Our target is a DH domain-containing protein from Sauria, and this sequence may be just one domain of it: LSVLQSSSPSGRRSSSDMAHEAAECRKESILEFVNTEASYGEDLRIIKEEFYLPMQAAGLLTQEQLLGVFSNIQELIDLNENFLEILQEEIDQAFDQVRALRSASLPL

The site is a mostly helical surface, with hydrophobic side chains bordered by acidic and polar ones. We start from this 77-residue minibinder: RRRRRRRRRRRRRRRRRNRIIAIFMLKLMFFLKDLLRSNDSDENAELVDKILEFLEPAAEKFPFVQAAVDFLKKLRQ

Predicted structure:
Amino acid sequence: LSVLQSSSPSGRRSSSDMAHEAAECRKESILEFVNTEASYGEDLRIIKEEFYLPMQAAGLLTQEQLLGVFSNIQELIDLNENFLEILQEEIDQAFDQVRALRSASLPL
Amino acid sequence: RRRRRRRRRRRRRRRRRNRIIAIFMLKLMFFLKDLLRSNDSDENAELVDKILEFLEPAAEKFPFVQAAVDFLKKLRQ
């Protein structure tokens, strides 16, 4: 159906239709970025639970050696979680603000 | 087509997880290599052996861990 409409040589698609498609694509890209960052945090937790904590509990490395190999893995996890929280709040506020402004400007 | 998008997403997530694990395994390998080079003591050799024993079970789960095990075994010879 969209193929039949997009085949029109007169360019019948409105600028409102194109703007809606662009907004949805941008929204999908932002949400994929958030999902990618969340997957990174999940991977850090796997490193902590499968390698860092068991090696620490077994006394295989000193705390300094653990920092050298794993960095501060808990700090990296915490930064990722803080970043995701901030990013989600900014995204939620931006989407709510746009929707609220459109509703408030309508004459009813 | 939805199945192909889900397979690509799962494949990408698995590749990223493998890359993250590989990064930390490389850091561990460089640390142990430098440790043995700078101080070839019996304590450091024993530490490498204990880490090998810890890593070998994980090698079945994570392919890059097997590469680290193989490398460390060659360093010990």
């Amino acid at each position: 159906l969209s193929v039949l409409q997009s085949s029109s040589p007169s360019g019948r698609r409105s600028s409102s239709d194109m703007a809606h498609e662009a907004a949805e694509c941008r929204k999908e890209s932002i949400l994929e970025f958030v999902n990618t960052e969340a997957s990174y945090g999940e991977d850090l937790r796997i490193i902590k639970e499968e390698f860092y904590l068991p090696m620490q509990a077994a006394g295989l490395l000193t705390q300094e050696q653990l920092l050298g190999v794993f960095s501060n893995i808990q700090e990296l996890i915490d930064l990722n979680e803080n970043f995701l929280e901030i990013l989600q709040e900014e995204i939620d506020q931006a989407f709510d603000q746009v929707r609220a402004l459109r509703s408030a400007s309508l004459p009813l | 087509r939805r199945r192909r998008r889900r397979r690509r997403r799962r494949r990408r997530r698995r590749r990223r997880r493998n890359r993250i694990i590989a990064i930390f395994m490389l850091k561990l390998m460089f640390f142990l290599k430098d440790l043995l080079r700078s101080n070839d003591s019996d304590e450091n050799a024993e530490l490498v052996d204990k880490i090998l024993e810890f890593l070998e079970p994980a090698a079945e789960k994570f392919p890059f861990v097997q590469a680290a095990v193989d490398f460390l075994k060659k360093l010990r010879q």

Every structure and outcome here is a computational estimate, and nothing has been measured.

The binder's first helix runs past the target's Asp43, Ile47 and Val69, while its other helices gather around the target's Phe51 and Leu60. Replacements are always in the binder, and the partners they touch are always on the target.

We begin with lysine 27 to arginine, arginine 37 to alanine and alanine 58 to glutamine. Lys27 hydrogen-bonds to Ser71 and the Val69 backbone, Arg37 has no regular partner, and Ala58 touches Phe51. With these in place, the binder is predicted to far outperform the start. Arg27 adds a hydrogen bond to the Gly68 backbone, and Gln58 adds one to the Glu50 backbone. Either could explain the gain, and all three replacements carry forward.

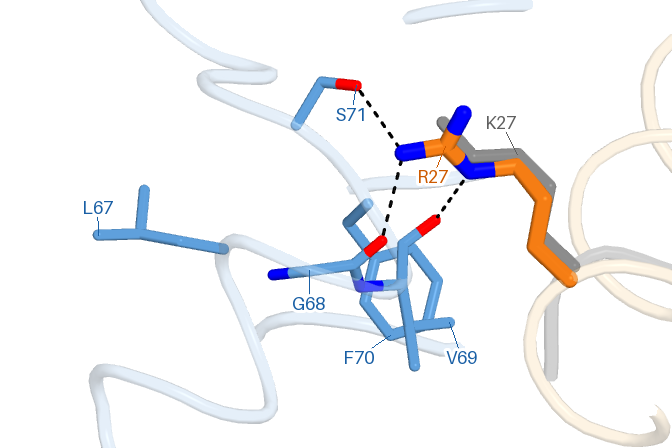
Lysine 27 to arginine near the target's Gly68, Val69 and Ser71, with the old side chain gray, the new one orange and target residues blue. These views use one predicted model apiece and draw its polar contacts as dashes; the text follows the consensus of the predictions, so the two can differ.

Next come isoleucine 20 to methionine, leucine 28 to isoleucine and serine 38 to lysine. Ile20 rests on Tyr40 and Asp43, Leu28 on Met55 and Val69, and Ser38 on nothing consistently. The predicted result is a large setback against the best design so far. Met20 also reaches Leu44 and Ile47, but Ile28 loses Met55, perhaps because it branches closer to the backbone.

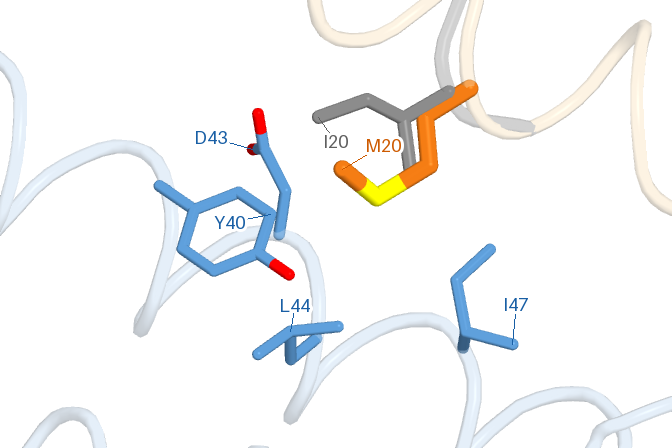
Isoleucine 20 to methionine beside the target's Tyr40, Asp43, Leu44 and Ile47.

Now isoleucine 20 to methionine comes with arginine 4 to glycine and arginine 13 to aspartate. Arg4 has no lasting contact, and Arg13 leans on Ser39. Think of this set as a predicted downgrade. Met20 extends its reach again, while Asp13 only grazes Ser39 and Asp43, and the binder's Phe31 loses Val69. The cause is unclear.

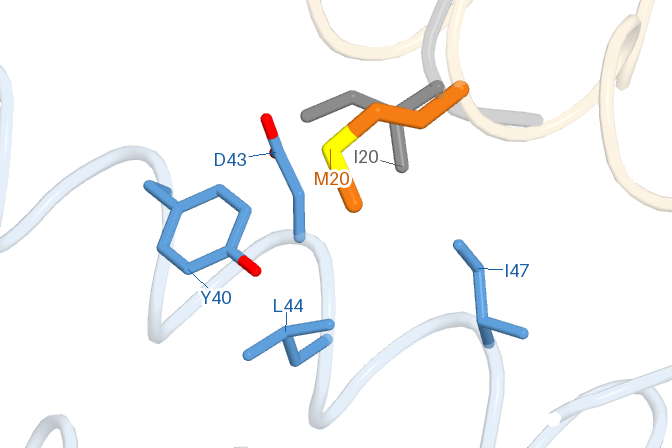
Isoleucine 20 to methionine among the target's Tyr40, Leu44 and Ile47.

Consider arginine 27 to glutamate, phenylalanine 31 to methionine and leucine 55 to isoleucine. Arg27 bonds to Gly68, Val69 and Ser71, Phe31 touches Gln65 and Val69, and Leu55 meets Phe51. Applied to the best design so far, these strongly disfavor predicted binding. No reliable complex emerges. Glutamate cannot donate hydrogen bonds to backbone carbonyls, which may contribute.

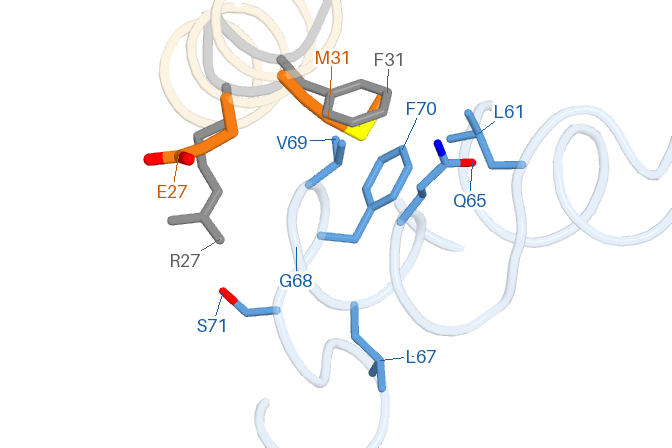
Arginine 27 to glutamate and phenylalanine 31 to methionine near the target's Gln65, Val69 and Ser71.

Then we have arginine 9 to tyrosine, arginine 17 to glutamate and phenylalanine 62 to tryptophan. The arginines form salt bridges with Glu32 and Asp43 respectively, and Phe62 contacts Ile46, Glu50 and Phe51. These likely make a much looser binder, by prediction. Its placement is uncertain, but removing salt bridges and putting an acid opposite Asp43 plausibly hurts.

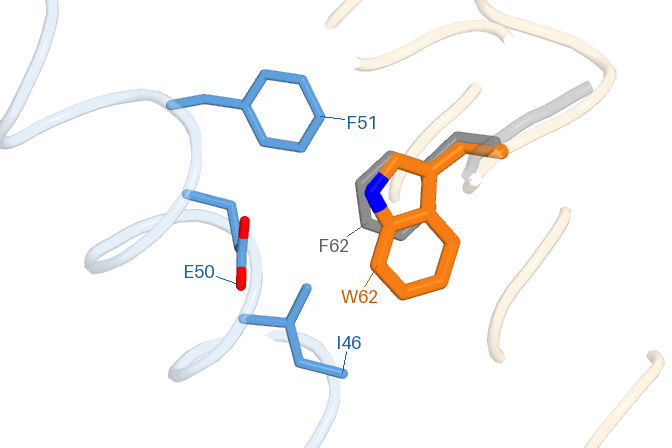
Phenylalanine 62 to tryptophan beside the target's Ile46, Glu50 and Phe51.

Take arginine 13 to asparagine, phenylalanine 54 to aspartate and valine 65 to threonine. Arg13 touches Ser39, Val65 touches Phe51, and Phe54 nestles among Phe51, Pro54, Met55 and Leu60. This variant is predicted to fall far below the best design so far. It finds no dependable position, and burying a charge in that greasy patch is a likely cost.

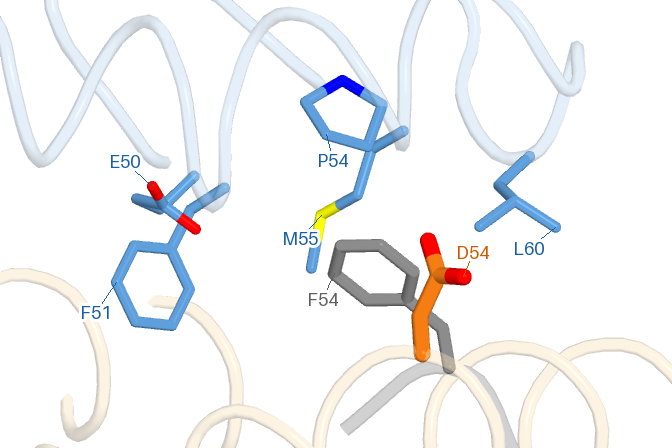
Phenylalanine 54 to aspartate among the target's Phe51, Pro54, Met55 and Leu60.

Another variant combines arginine 16 to isoleucine, arginine 27 to tyrosine and lysine 50 to glutamine. Arg16 lies against Thr36, Arg27 holds the backbone near Val69, and Lys50 brushes Leu60. In summary, the prediction is a major setback. The complex is poorly defined, possibly because a rigid tyrosine cannot reproduce arginine's hydrogen bonding.

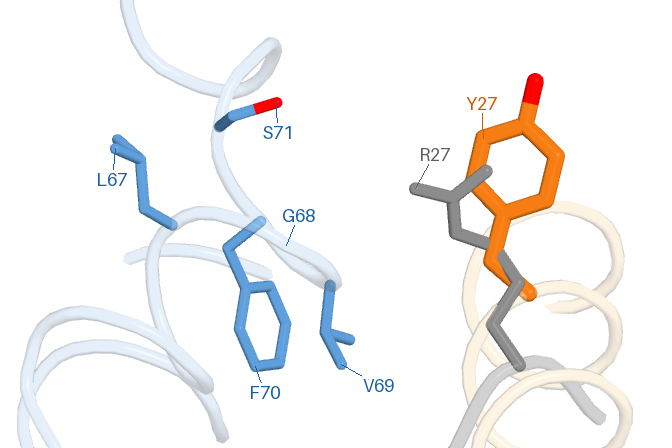
Arginine 27 to tyrosine near the target's Gly68, Val69 and Ser71.

Now try isoleucine 20 to leucine, isoleucine 21 to phenylalanine and leucine 28 to phenylalanine. Ile20 touches Tyr40 and Asp43, Ile21 touches Ile47 and Phe51, and Leu28 touches Met55 and Val69. Think of these as a steep downgrade in predicted binding. No trustworthy arrangement appears, and the added rings may crowd the interface.

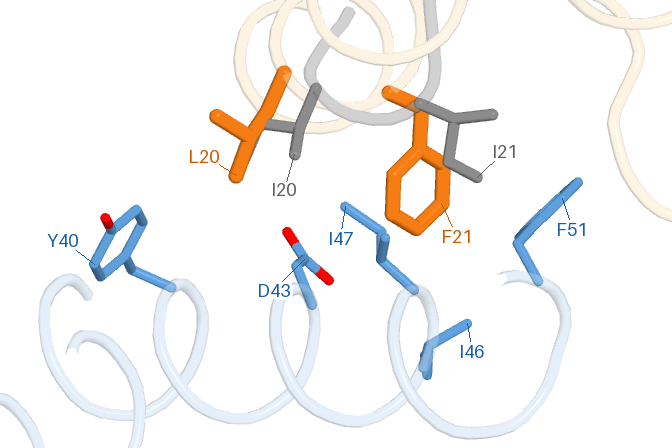
Isoleucine 20 to leucine and isoleucine 21 to phenylalanine facing the target's Tyr40, Ile47 and Phe51.

Arginine 13 to aspartate and isoleucine 20 to methionine return, alongside phenylalanine 24 to methionine. Arg13 meets Ser39, Ile20 meets Tyr40 and Asp43, and Phe24 meets Ile47 and Phe70. Applied together, they favor predicted binding, and we keep all three. Asp13 hydrogen-bonds to Ser39, Met20 adds Leu44 and Ile47, and Met24 retains the ring's partners. Since the first two earlier lost ground alongside glycine at position 4, context seems to matter. Perhaps the flexible methionines fit well together.

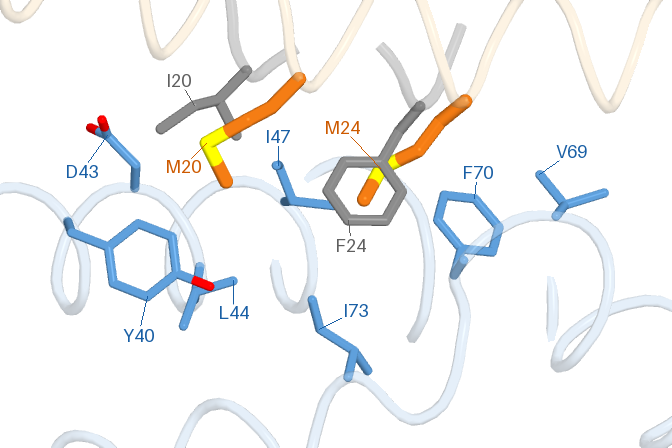
Isoleucine 20 to methionine and phenylalanine 24 to methionine against the target's Tyr40, Leu44, Ile47 and Phe70.

From there we test arginine 5 to leucine, leucine 28 to methionine and valine 65 to isoleucine. Arg5 skims Glu28, Leu28 now touches Leu61 and Val69, and Val65 touches Phe51. The modelled binder is likely much looser. Met28 trades Leu61 for Met55, Ile65 keeps Phe51, and the binder's Gln58 loses its backbone bond. Such modest shifts hardly explain the drop.

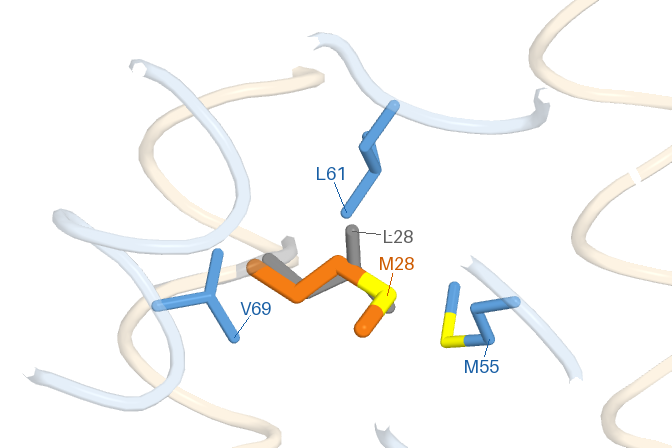
Leucine 28 to methionine near the target's Met55, Leu61 and Val69.

Next are methionine 24 to glutamate, phenylalanine 31 to tryptophan and isoleucine 51 to threonine. Met24 sits against Ile47 and Phe70, Phe31 against Leu61 and Gln65, and Ile51 against Leu60. With these, the binder badly underperforms the best design so far in the predictions. It has no clear docking position, plausibly because charged and polar groups now face hydrophobic partners.

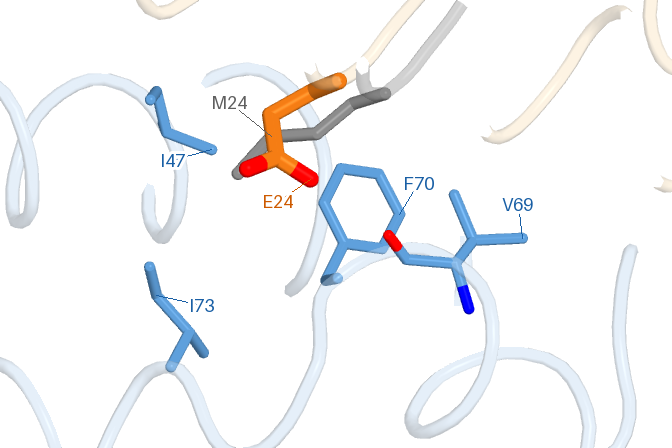
Methionine 24 to glutamate beside the target's Ile47 and Phe70.

We turn to arginine 5 to phenylalanine, arginine 17 to lysine and isoleucine 51 to leucine. Arg5 grazes Glu28, Arg17 pairs with Asp43, and Ile51 contacts Leu60. The computed verdict is a large setback. Two of these replacements are conservative, and without a credible complex we cannot tell what is responsible.

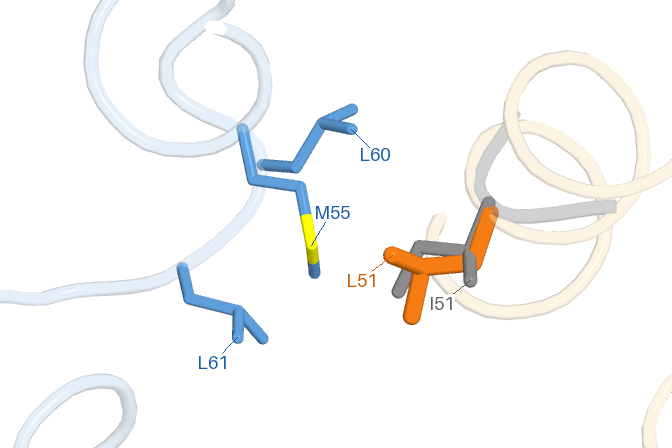
Isoleucine 51 to leucine near the target's Met55, Leu60 and Leu61.

Now come arginine 4 to glycine, arginine 5 to serine and phenylalanine 31 to leucine. The arginines make little or no contact, while Phe31 touches Leu61 and Gln65. Think of this as a predicted upgrade, which we carry forward. Leu31 keeps only Gln65, and the binder's Arg9 regains a salt bridge with Glu32. Thinning the crowded positive charge might help that end settle, though no replacement is isolated.

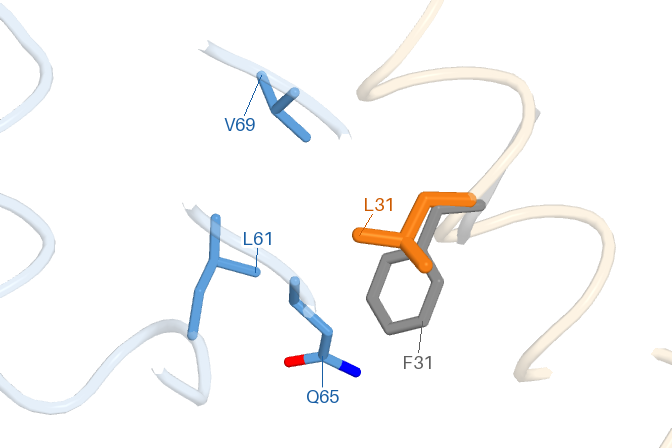
Phenylalanine 31 to leucine near the target's Leu61, Gln65 and Val69.

Consider leucine 28 to isoleucine, aspartate 42 to proline and valine 65 to isoleucine. Leu28 spans Met55, Leu61 and Val69, Asp42 has no consistent partner, and Val65 touches Phe51. Applied to the best design so far, they disfavor modelled binding. Ile28 loses Leu61, Ile65 keeps Phe51, and the binder's Met24, Met25 and Gln58 each lose a contact. Altered branching, or proline in a helix, may disturb the fit.

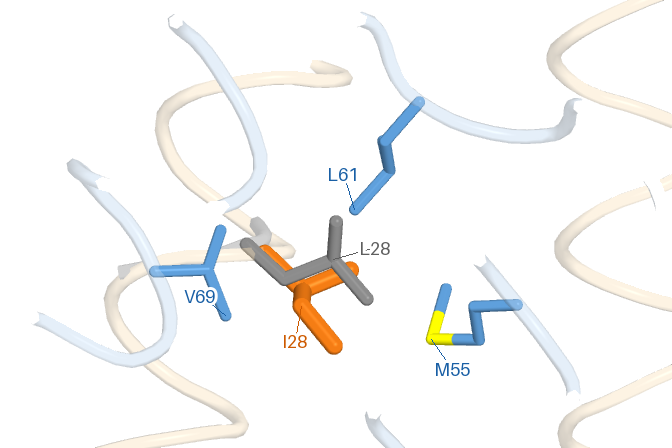
Leucine 28 to isoleucine among the target's Met55, Leu61 and Val69.

Then take methionine 20 to aspartate, methionine 24 to glutamine and isoleucine 51 to leucine. The methionines cover Tyr40, Asp43, Leu44, Ile47 and Phe70, and Ile51 touches Leu60. This likely yields a far looser binder, as computed. No convincing complex forms, probably because hydrophobic cover is lost and an acid approaches Asp43.

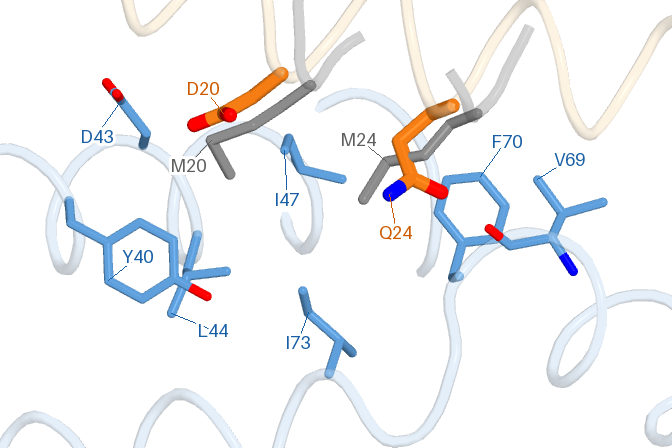
Methionine 20 to aspartate and methionine 24 to glutamine facing the target's Tyr40, Asp43, Ile47 and Phe70.

We also try methionine 20 to tryptophan, lysine 50 to tyrosine and glutamine 58 to aspartate. Met20 lies among Tyr40, Asp43, Leu44 and Ile47, Lys50 brushes Leu60, and Gln58 touches Phe51 and bonds to the Glu50 backbone. With these in place, the binder is expected to underperform by a wide margin. Its position is unresolved, but tryptophan may be too bulky and aspartate may repel Glu50.

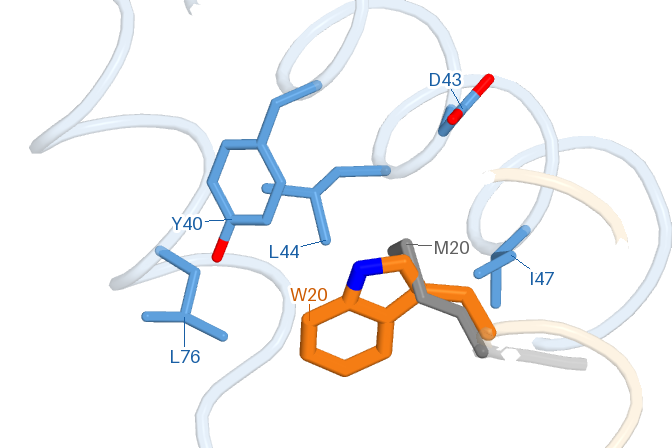
Methionine 20 to tryptophan beside the target's Tyr40, Asp43, Leu44 and Ile47.

The overall best is therefore the variant that brought in the binder's Gly4, Ser5 and Leu31. It is predicted to bind far better than the start, with a confidently modelled interface: RRRGSRRRRRRRDRRRRNRMIAIMMLRLMFLLKDLLASNDSDENAELVDKILEFLEPQAEKFPFVQAAVDFLKKLRQ

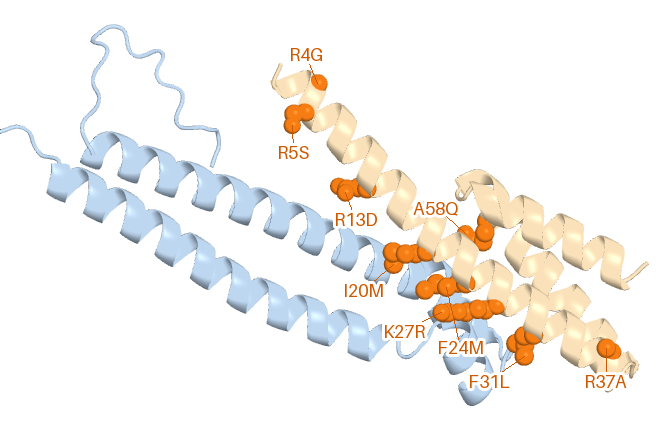
The whole final complex, with the target pale blue, the binder pale orange and side chains that differ from the start as orange spheres.

So what does this target want? Because replacements came in groups, the lessons are inferences. The predictions favor a hydrophobic center, with flexible methionines at binder positions 20 and 24 covering the target's Tyr40, Leu44, Ile47 and Phe70, and leucine at 28 spanning its Met55, Leu61 and Val69. The binder's Ile21, Met25, Phe54, Phe62 and Val65 surround the target's Phe51, while the binder's Ile51 meets the target's Leu60.

Around the rim, they favor hydrogen-bond donors at binder positions 27 and 58, arginine and glutamine respectively, reaching the target's backbone. They also favor the binder's Arg9, Arg17 and Lys61 opposite the target's Glu32, Asp43 and Glu50.

They disfavor acids at binder positions 17, 20, 24, 27, 54 and 58, and bulkier rings at 20, 21, 28, 31 and 62. Even gentle swaps at 28, 51 and 65 appear only in variants predicted to bind less well, so shape seems to matter along with hydrophobicity.